# Side-chain substitutions in a minibinder against an ArsR-type helix-turn-helix protein

A tryptophan on one of the target's helices lay in the middle of the modelled binding site, with aromatic and aliphatic side chains on either side and a cluster of charged residues toward the C-terminus. The target was an HTH arsR-type domain-containing protein from Actinomycetota, possibly a single domain of it, and the binder was a helical minibinder of 86 residues.

Target sequence: MAPDVFTVVAEPQRRRILERLRDGHASVGELVDQLALPQPTVSKHLRVLRQAGFVTCRTAAQQRIYSLHREPFDEFEQWLQPYRRLWTHHLDALERHLDSKEASS

Starting binder: SRERRREQKRIVRRLHPVLDRLVEQVLKYKALRHGGRFSLAVFKRGLDEFIELRRRLAADPGIPEGFLRDLQGIIEFFAEFYRRVS

In silico complex, binder last:
Amino acid sequence: MAPDVFTVVAEPQRRRILERLRDGHASVGELVDQLALPQPTVSKHLRVLRQAGFVTCRTAAQQRIYSLHREPFDEFEQWLQPYRRLWTHHLDALERHLDSKEASS
Amino acid sequence: SRERRREQKRIVRRLHPVLDRLVEQVLKYKALRHGGRFSLAVFKRGLDEFIELRRRLAADPGIPEGFLRDLQGIIEFFAEFYRRVS
Repeated sequence: MAPDVFTVVAEPQRRRILERLRDGHASVGELVDQLALPQPTVSKHLRVLRQAGFVTCRTAAQQRIYSLHREPFDEFEQWLQPYRRLWTHHLDALERHLDSKEASS
Repeated sequence: SRERRREQKRIVRRLHPVLDRLVEQVLKYKALRHGGRFSLAVFKRGLDEFIELRRRLAADPGIPEGFLRDLQGIIEFFAEFYRRVS
């Protein structure tokens, strides 16, 4: 089960990794060095990001090379839209309730 | 009273743009590094205002509990986001 997009992008260290990958692919070692994060931390975040579809991994010359996969960001916006509709519906329903009370009084 | 009902409606009409701003800030957060950037300060002010507006509605016994629970659910969503990004 992959974590939802909201949870994935909320973590500051995962955002730093994603921002770096926007500039080009990188190995785990490059991310460790360039972001000054411990390797276990980088590896854990990459696992979460890959499971959620945010990054892809390719083996080249005995190294795992990670690249950004942009589709999940579009999915985040689409995922949020039903919530936005629901929340707007809640406000509209309350407004209609208050309107009906005014008309009856 | 009629005055109380008008105030409640004014509060609800205010909740709409506050919600829109919170949604916009979450969407800007996804953009990561581009224009229209996420502002933690703007987000926090919007969340605090939403909380205060709900509190004012809840002080009125004429508002059914179901509506207040719906508003609380909205607050909890954005409060969790705030905790994770701050």

The binder used helices 1 and 3 to surround that tryptophan, target W87. Each round changed the template, meaning the best design up to that point, and was compared with it. Nothing here was measured: the structures and the effects on binding were all computed, so treat them as plausible estimates.

## Round 1: I74Y

I74Y was predicted to be deleterious. In the template, I74 on binder helix 3 rested against target W87, whereas the tyrosine variant could not be placed on the target with confidence. A large ring with a polar tip may have been too much for a space that accommodated isoleucine.

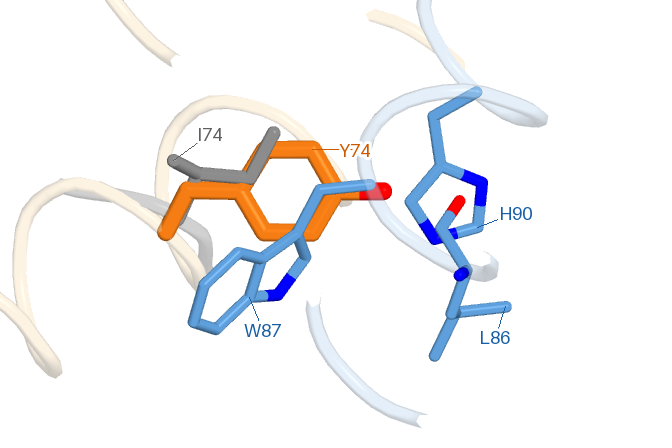
I74Y laid onto the template's pose, with the old side chain in gray, the new one in orange, and target L86, W87 and H90 in blue. Only one of the repeated predictions is pictured each time, with dashes for its possible hydrogen bonds; the text follows the consensus of the predictions, so the two can differ.

## Round 2: V26W

By the score, V26W was inferior to the template. The valine, on binder helix 1, had made a nonpolar contact with target F76, and no reliable arrangement of the complex emerged with tryptophan. Both residues are hydrophobic, so the much greater bulk of the indole was the likelier problem.

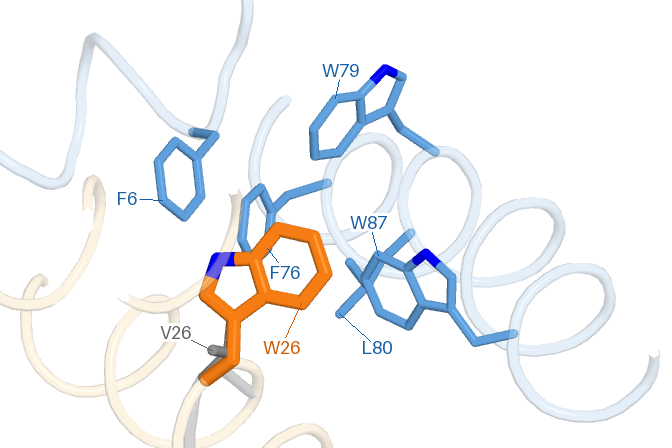
V26W superimposed on the template's pose, among target F6, F76, W79, L80 and W87.

## Round 3: R33Q+F81I

The pair R33Q+F81I was predicted to be neutral. Binder loop residue R33 had no consistent partner in this template, while glutamine lay against target R70 and hydrogen-bonded to it. On helix 3, isoleucine kept the contact that F81 had made with target F6. The extra hydrogen bond brought no net gain, although opposing effects of the two substitutions could have cancelled. Neither was kept.

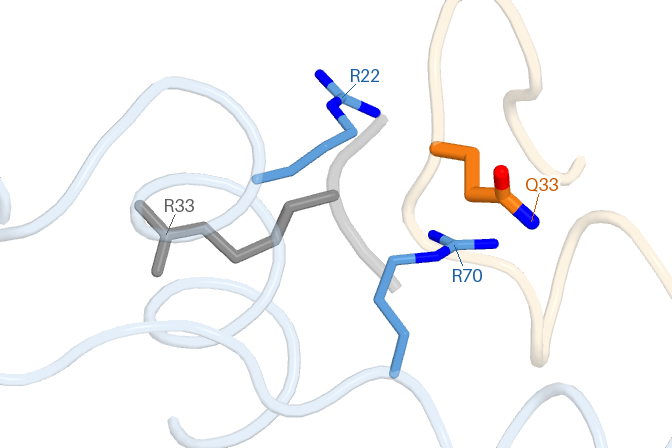
R33Q beside target R22 and R70, with the old binder laid onto the new pose.

## Round 4: F78M

F78M was predicted to destabilize the complex. The phenylalanine on binder helix 3 had been one of the side chains around target W87, and with methionine the binder's placement became uncertain. Methionine is nonpolar but flexible, so it probably could not supply the broad, rigid surface of a ring.

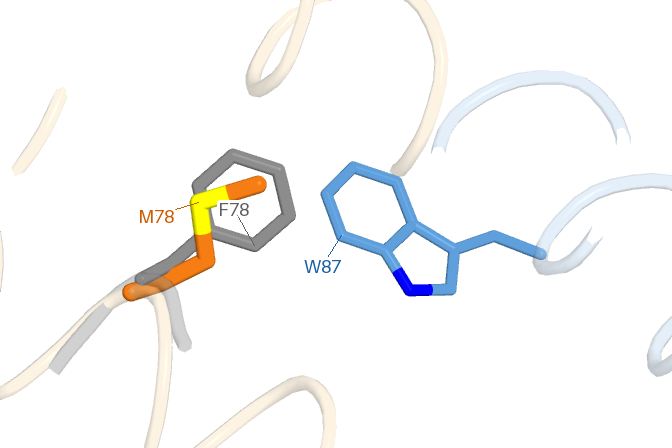
F78M next to target W87, with the variant fitted onto the template's pose.

## Round 5: D20N

D20N was level with the template by the score. The aspartate on binder helix 1 had only grazed target R84, and asparagine made no lasting contact. An acid near an arginine can look important, but removing this charge made little difference, which suggested that the pairing contributed little. The template kept D20.

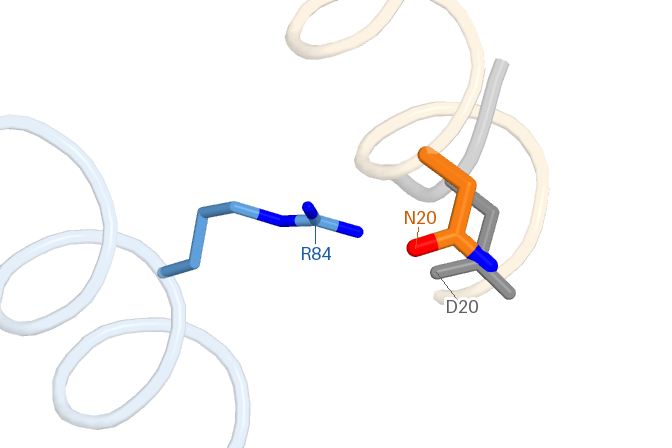
D20N and target R84.

## Round 6: H16V

The prediction for H16V was deleterious. H16 on binder helix 1 had done two jobs, leaning on target L91 and hydrogen-bonding to target E95. The valine variant gave no dependable binding geometry. Valine has a shorter reach, lacks a polar group and is less comfortable in a helix because of its beta branch, and any of these could have mattered.

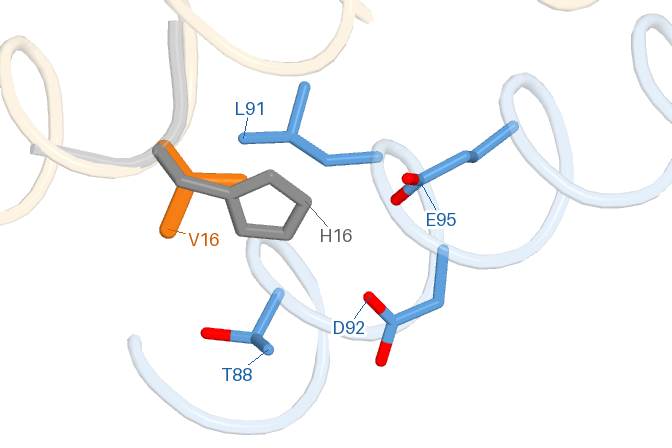
H16V overlaid on the template's pose, near target T88, L91, D92 and E95.

## Round 7: F77Y

F77Y came out inferior by the score. On binder helix 3, F77 had nestled among target W79, L80 and W87, and adding a single hydroxyl left the complex without a trustworthy model. A buried hydroxyl needs both room and a hydrogen-bond partner, and this hydrophobic cluster may have offered neither.

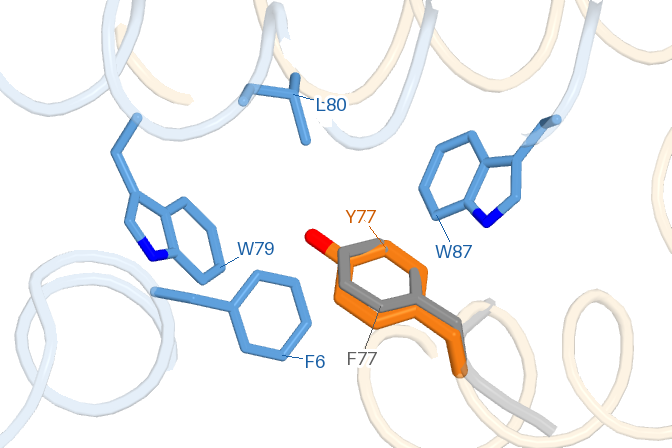
F77Y placed on the template's pose, with target F6, W79, L80 and W87.

## Round 8: R84N

Binder R84N was predicted to have a neutral effect. The arginine, near the end of helix 3, had touched target A10, and the shorter asparagine had no regular contact with the target. That peripheral interaction appeared dispensable. The starting design remained the template.

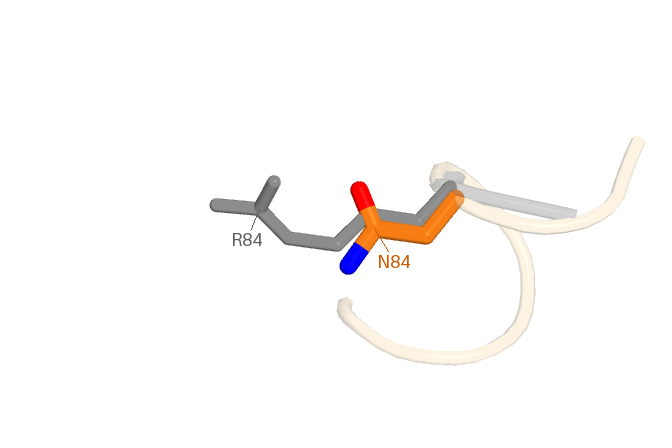
Binder R84N, with the old binder laid onto the new pose and no target residue close enough to draw.

## Round 9: K28N

K28N was predicted to stabilize the complex by a large margin, and the variant became the template. The lysine, late in binder helix 1, had no persistent target contact, and asparagine only brushed target R15.

More changed around it. Binder L27 gained a contact with target F76, binder Y29 gained a backbone hydrogen bond to target R15, and binder K30 reached target F6, while binder F77 lost its contact with target W79. The asparagine's own contacts did not explain so large an effect. Removing a positive charge near target R15 may have eased repulsion, or asparagine may have favored a backbone shape that seated the end of the helix better.

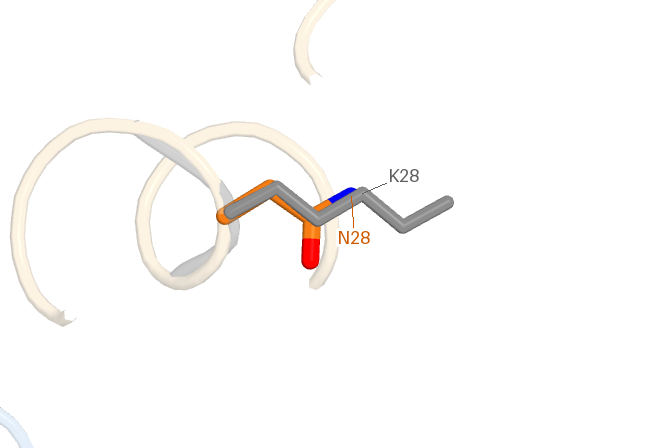
K28N, with the old binder superimposed on the new pose and no target residue within drawing range.

## Round 10: Q8N+I74M

Together, Q8N+I74M were predicted to be neutral, and they were not carried forward. On binder helix 1, asparagine preserved the contact of Q8 with target L98. On helix 3, methionine still met target W87 and also reached H90, while binder I63 lost touch with target L94. Compared with tyrosine in round 1, a flexible nonpolar chain seemed easier to fit at position 74, though the template had also changed.

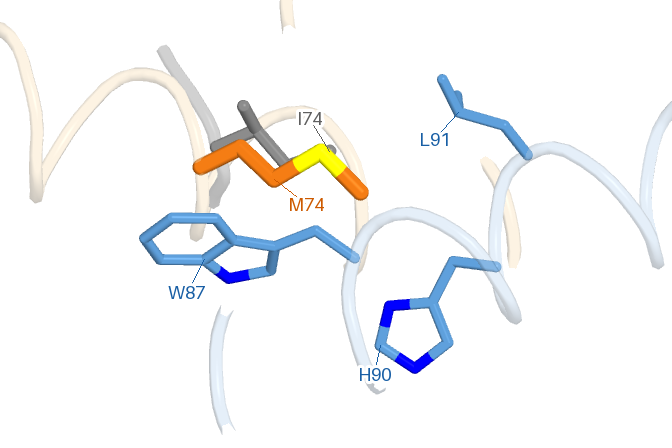
I74M with target W87, H90 and L91.

## Round 11: I63Y

The score barely distinguished I63Y from the template, which stayed as it was. Isoleucine and tyrosine at this binder loop position both lay against target L94, and binder R5 picked up a contact with target E102. The loop apparently had room for a ring but gained nothing from it.

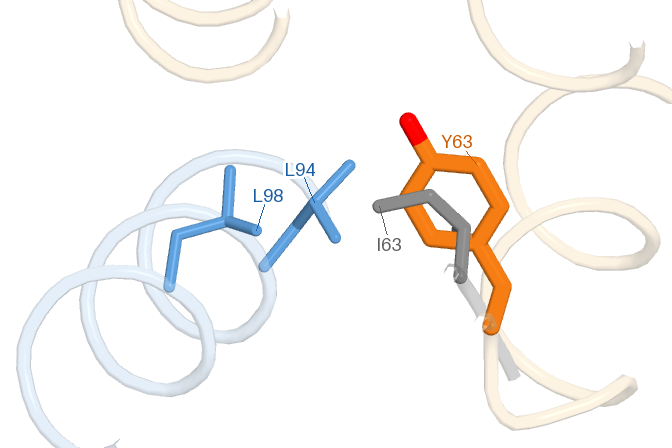
I63Y alongside target L94 and L98.

## Round 12: H16T+G36Y

H16T+G36Y was predicted to be strongly deleterious. Binder H16 had contacted target L91 and hydrogen-bonded to E95, while binder loop residue G36 had formed a backbone hydrogen bond with target R22. The variant had no convincing bound arrangement.

Threonine, like valine in round 6, is short and beta-branched, so it may have shared the same weakness. Glycine can adopt backbone angles that are costly for tyrosine, so the loop may have suffered too. The loss could not be divided between the two substitutions.

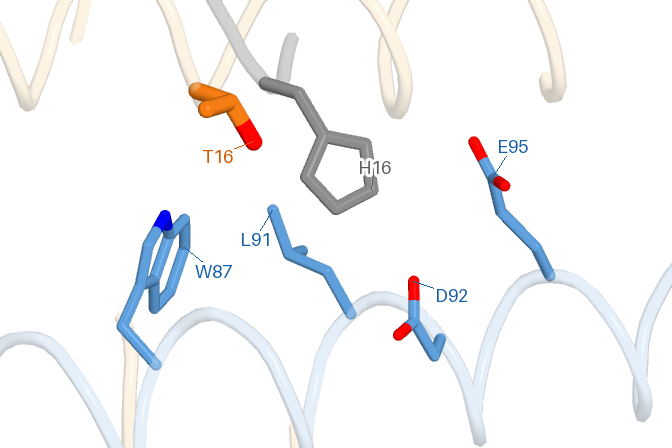
H16T near target W87, L91, D92 and E95.

## Round 13: R5I+K30A

R5I+K30A was predicted to be beneficial, and both substitutions joined K28N in the template. Near the start of binder helix 1, R5 had rested on target L98, whereas isoleucine lay against target K101 and E102. At the other end of that helix, alanine kept the contacts of K30 with target F6 and F76. Elsewhere, binder R6 gained a salt bridge with target E102, and binder G62 gained a backbone hydrogen bond to target K101.

Isoleucine may have suited the nonpolar stems of the two charged target residues, and alanine may have fitted the aromatic patch without bringing a charge along. Neither was tested alone, so the credit belonged to the pair.

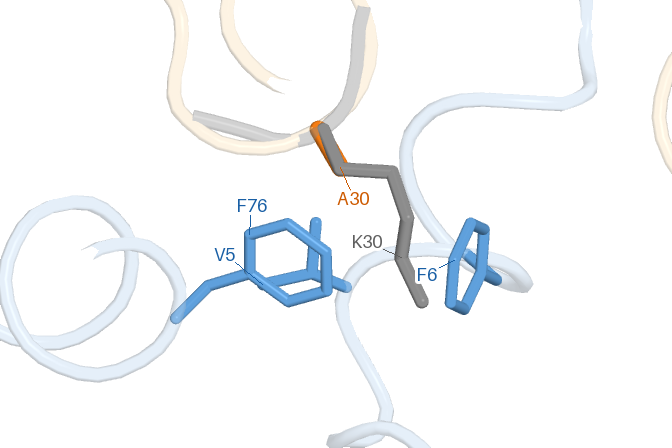
K30A with target V5, F6 and F76.

## Round 14: K9R

K9R was predicted neither to stabilize nor to destabilize the complex appreciably. Lysine on binder helix 1 had lain along target L98 and formed salt bridges with D99 and E102. Arginine retained all of this and added packing against E102, while binder V12 reached target L98. Either long, positive side chain seemed adequate beside these acids, and lysine stayed.

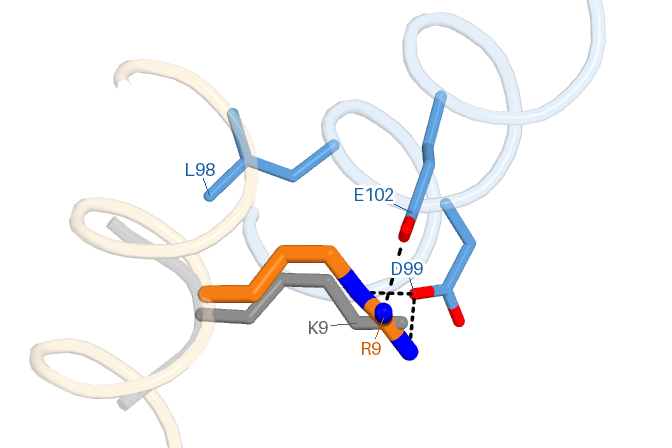
K9R facing target L98, D99 and E102.

## Round 15: F67H+I74M

F67H+I74M was comparable to the template by the score and was not adopted. On binder helix 3, histidine kept the contacts of F67 with target A93 and L94 but not the one with H97. Methionine at position 74 added target L91 to the existing contacts with W87 and H90, and binder Y29 lost its contact with target F6. I74M had now appeared in two neutral pairs, which suggested tolerance, although compensation remained possible.

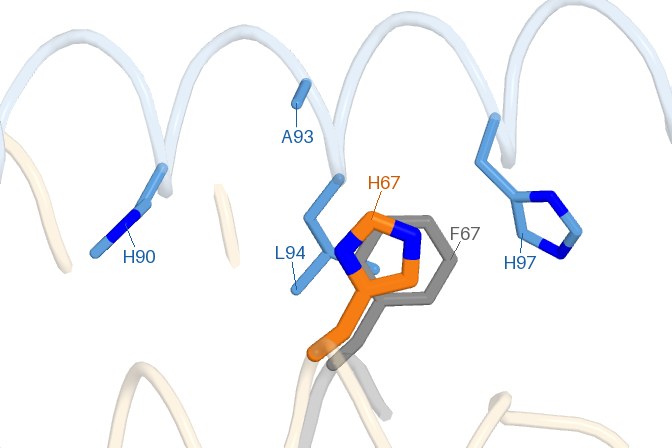
F67H among target H90, A93, L94 and H97.

## Round 16: R33M

R33M was predicted to destabilize the complex and was left out. In this template, binder R33 made a backbone hydrogen bond to target R22 and a salt bridge with target E77. Methionine kept only the backbone bond. Its neighbors also shifted: binder A31 and L32 lost their backbone hydrogen bonds to target R70, and L32 traded target L18 for F76 and E77.

The salt bridge probably helped hold the loop in place. Replacing R33 had been part of a neutral pair in round 3, but the arginine had no regular partner then, so its value appeared to depend on how the loop was seated.

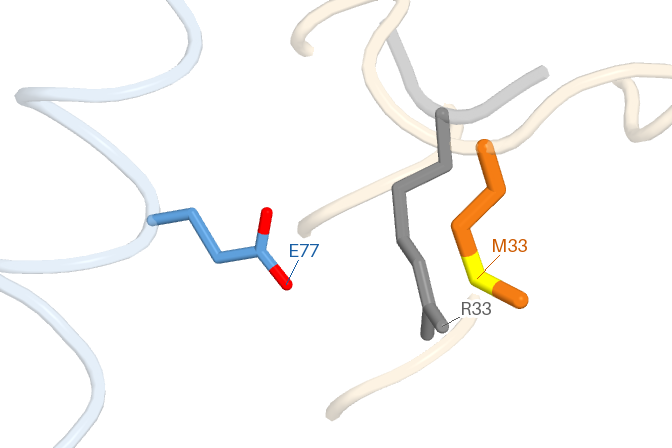
R33M and target E77.

## The final design: R5I+K28N+K30A

The best design in the series was the template from round 13, which was far superior to the start by the score and had a confidently predicted interface.

Final binder: SRERIREQKRIVRRLHPVLDRLVEQVLNYAALRHGGRFSLAVFKRGLDEFIELRRRLAADPGIPEGFLRDLQGIIEFFAEFYRRVS

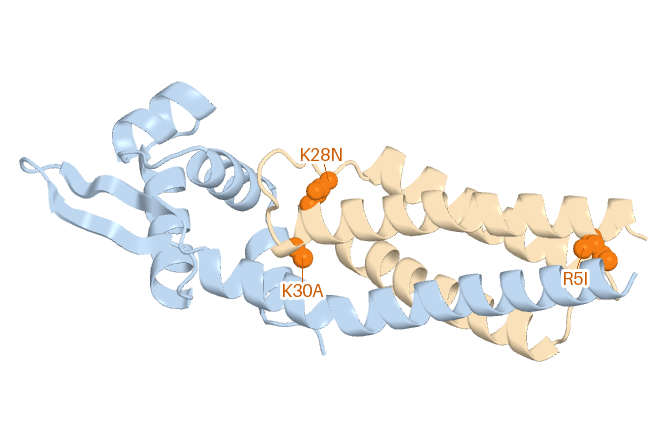
The whole final complex, with the target in pale blue, the binder in pale orange, and the side chains of R5I, K28N and K30A as orange spheres.

## What this target wants from a binder

The predictions favored a closely fitted hydrophobic center. Binder L19, V23, I74, F77 and F78 surrounded target W87, while binder V26, L27 and A30 covered target F76. Phenylalanine was preferred at 77 and 78, a compact side chain at 26, and a nonaromatic, nonpolar one at 74. Histidine was favored at 16, against target L91, although its hydrogen bond to E95 was absent from the final model.

Around that center, the predictions favored charges with partners: lysine or arginine at binder position 9 for target D99 and E102, and arginine at 33 once it could reach target E77. Asparagine in place of lysine at 28, near target R15, gave the largest predicted gain, and isoleucine at 5 together with alanine at 30 added to it. Binder positions 20, 63 and 84 tolerated the substitutions tried, as did 8, 67 and 81 within pairs.

The changes to avoid, according to the predictions, were large rings at binder positions 26 and 74, a hydroxyl on the ring at 77, methionine at 78, short beta-branched residues at 16, and removal of the paired charge at 33. Glycine was the safer choice at 36, though its replacement was never tested alone.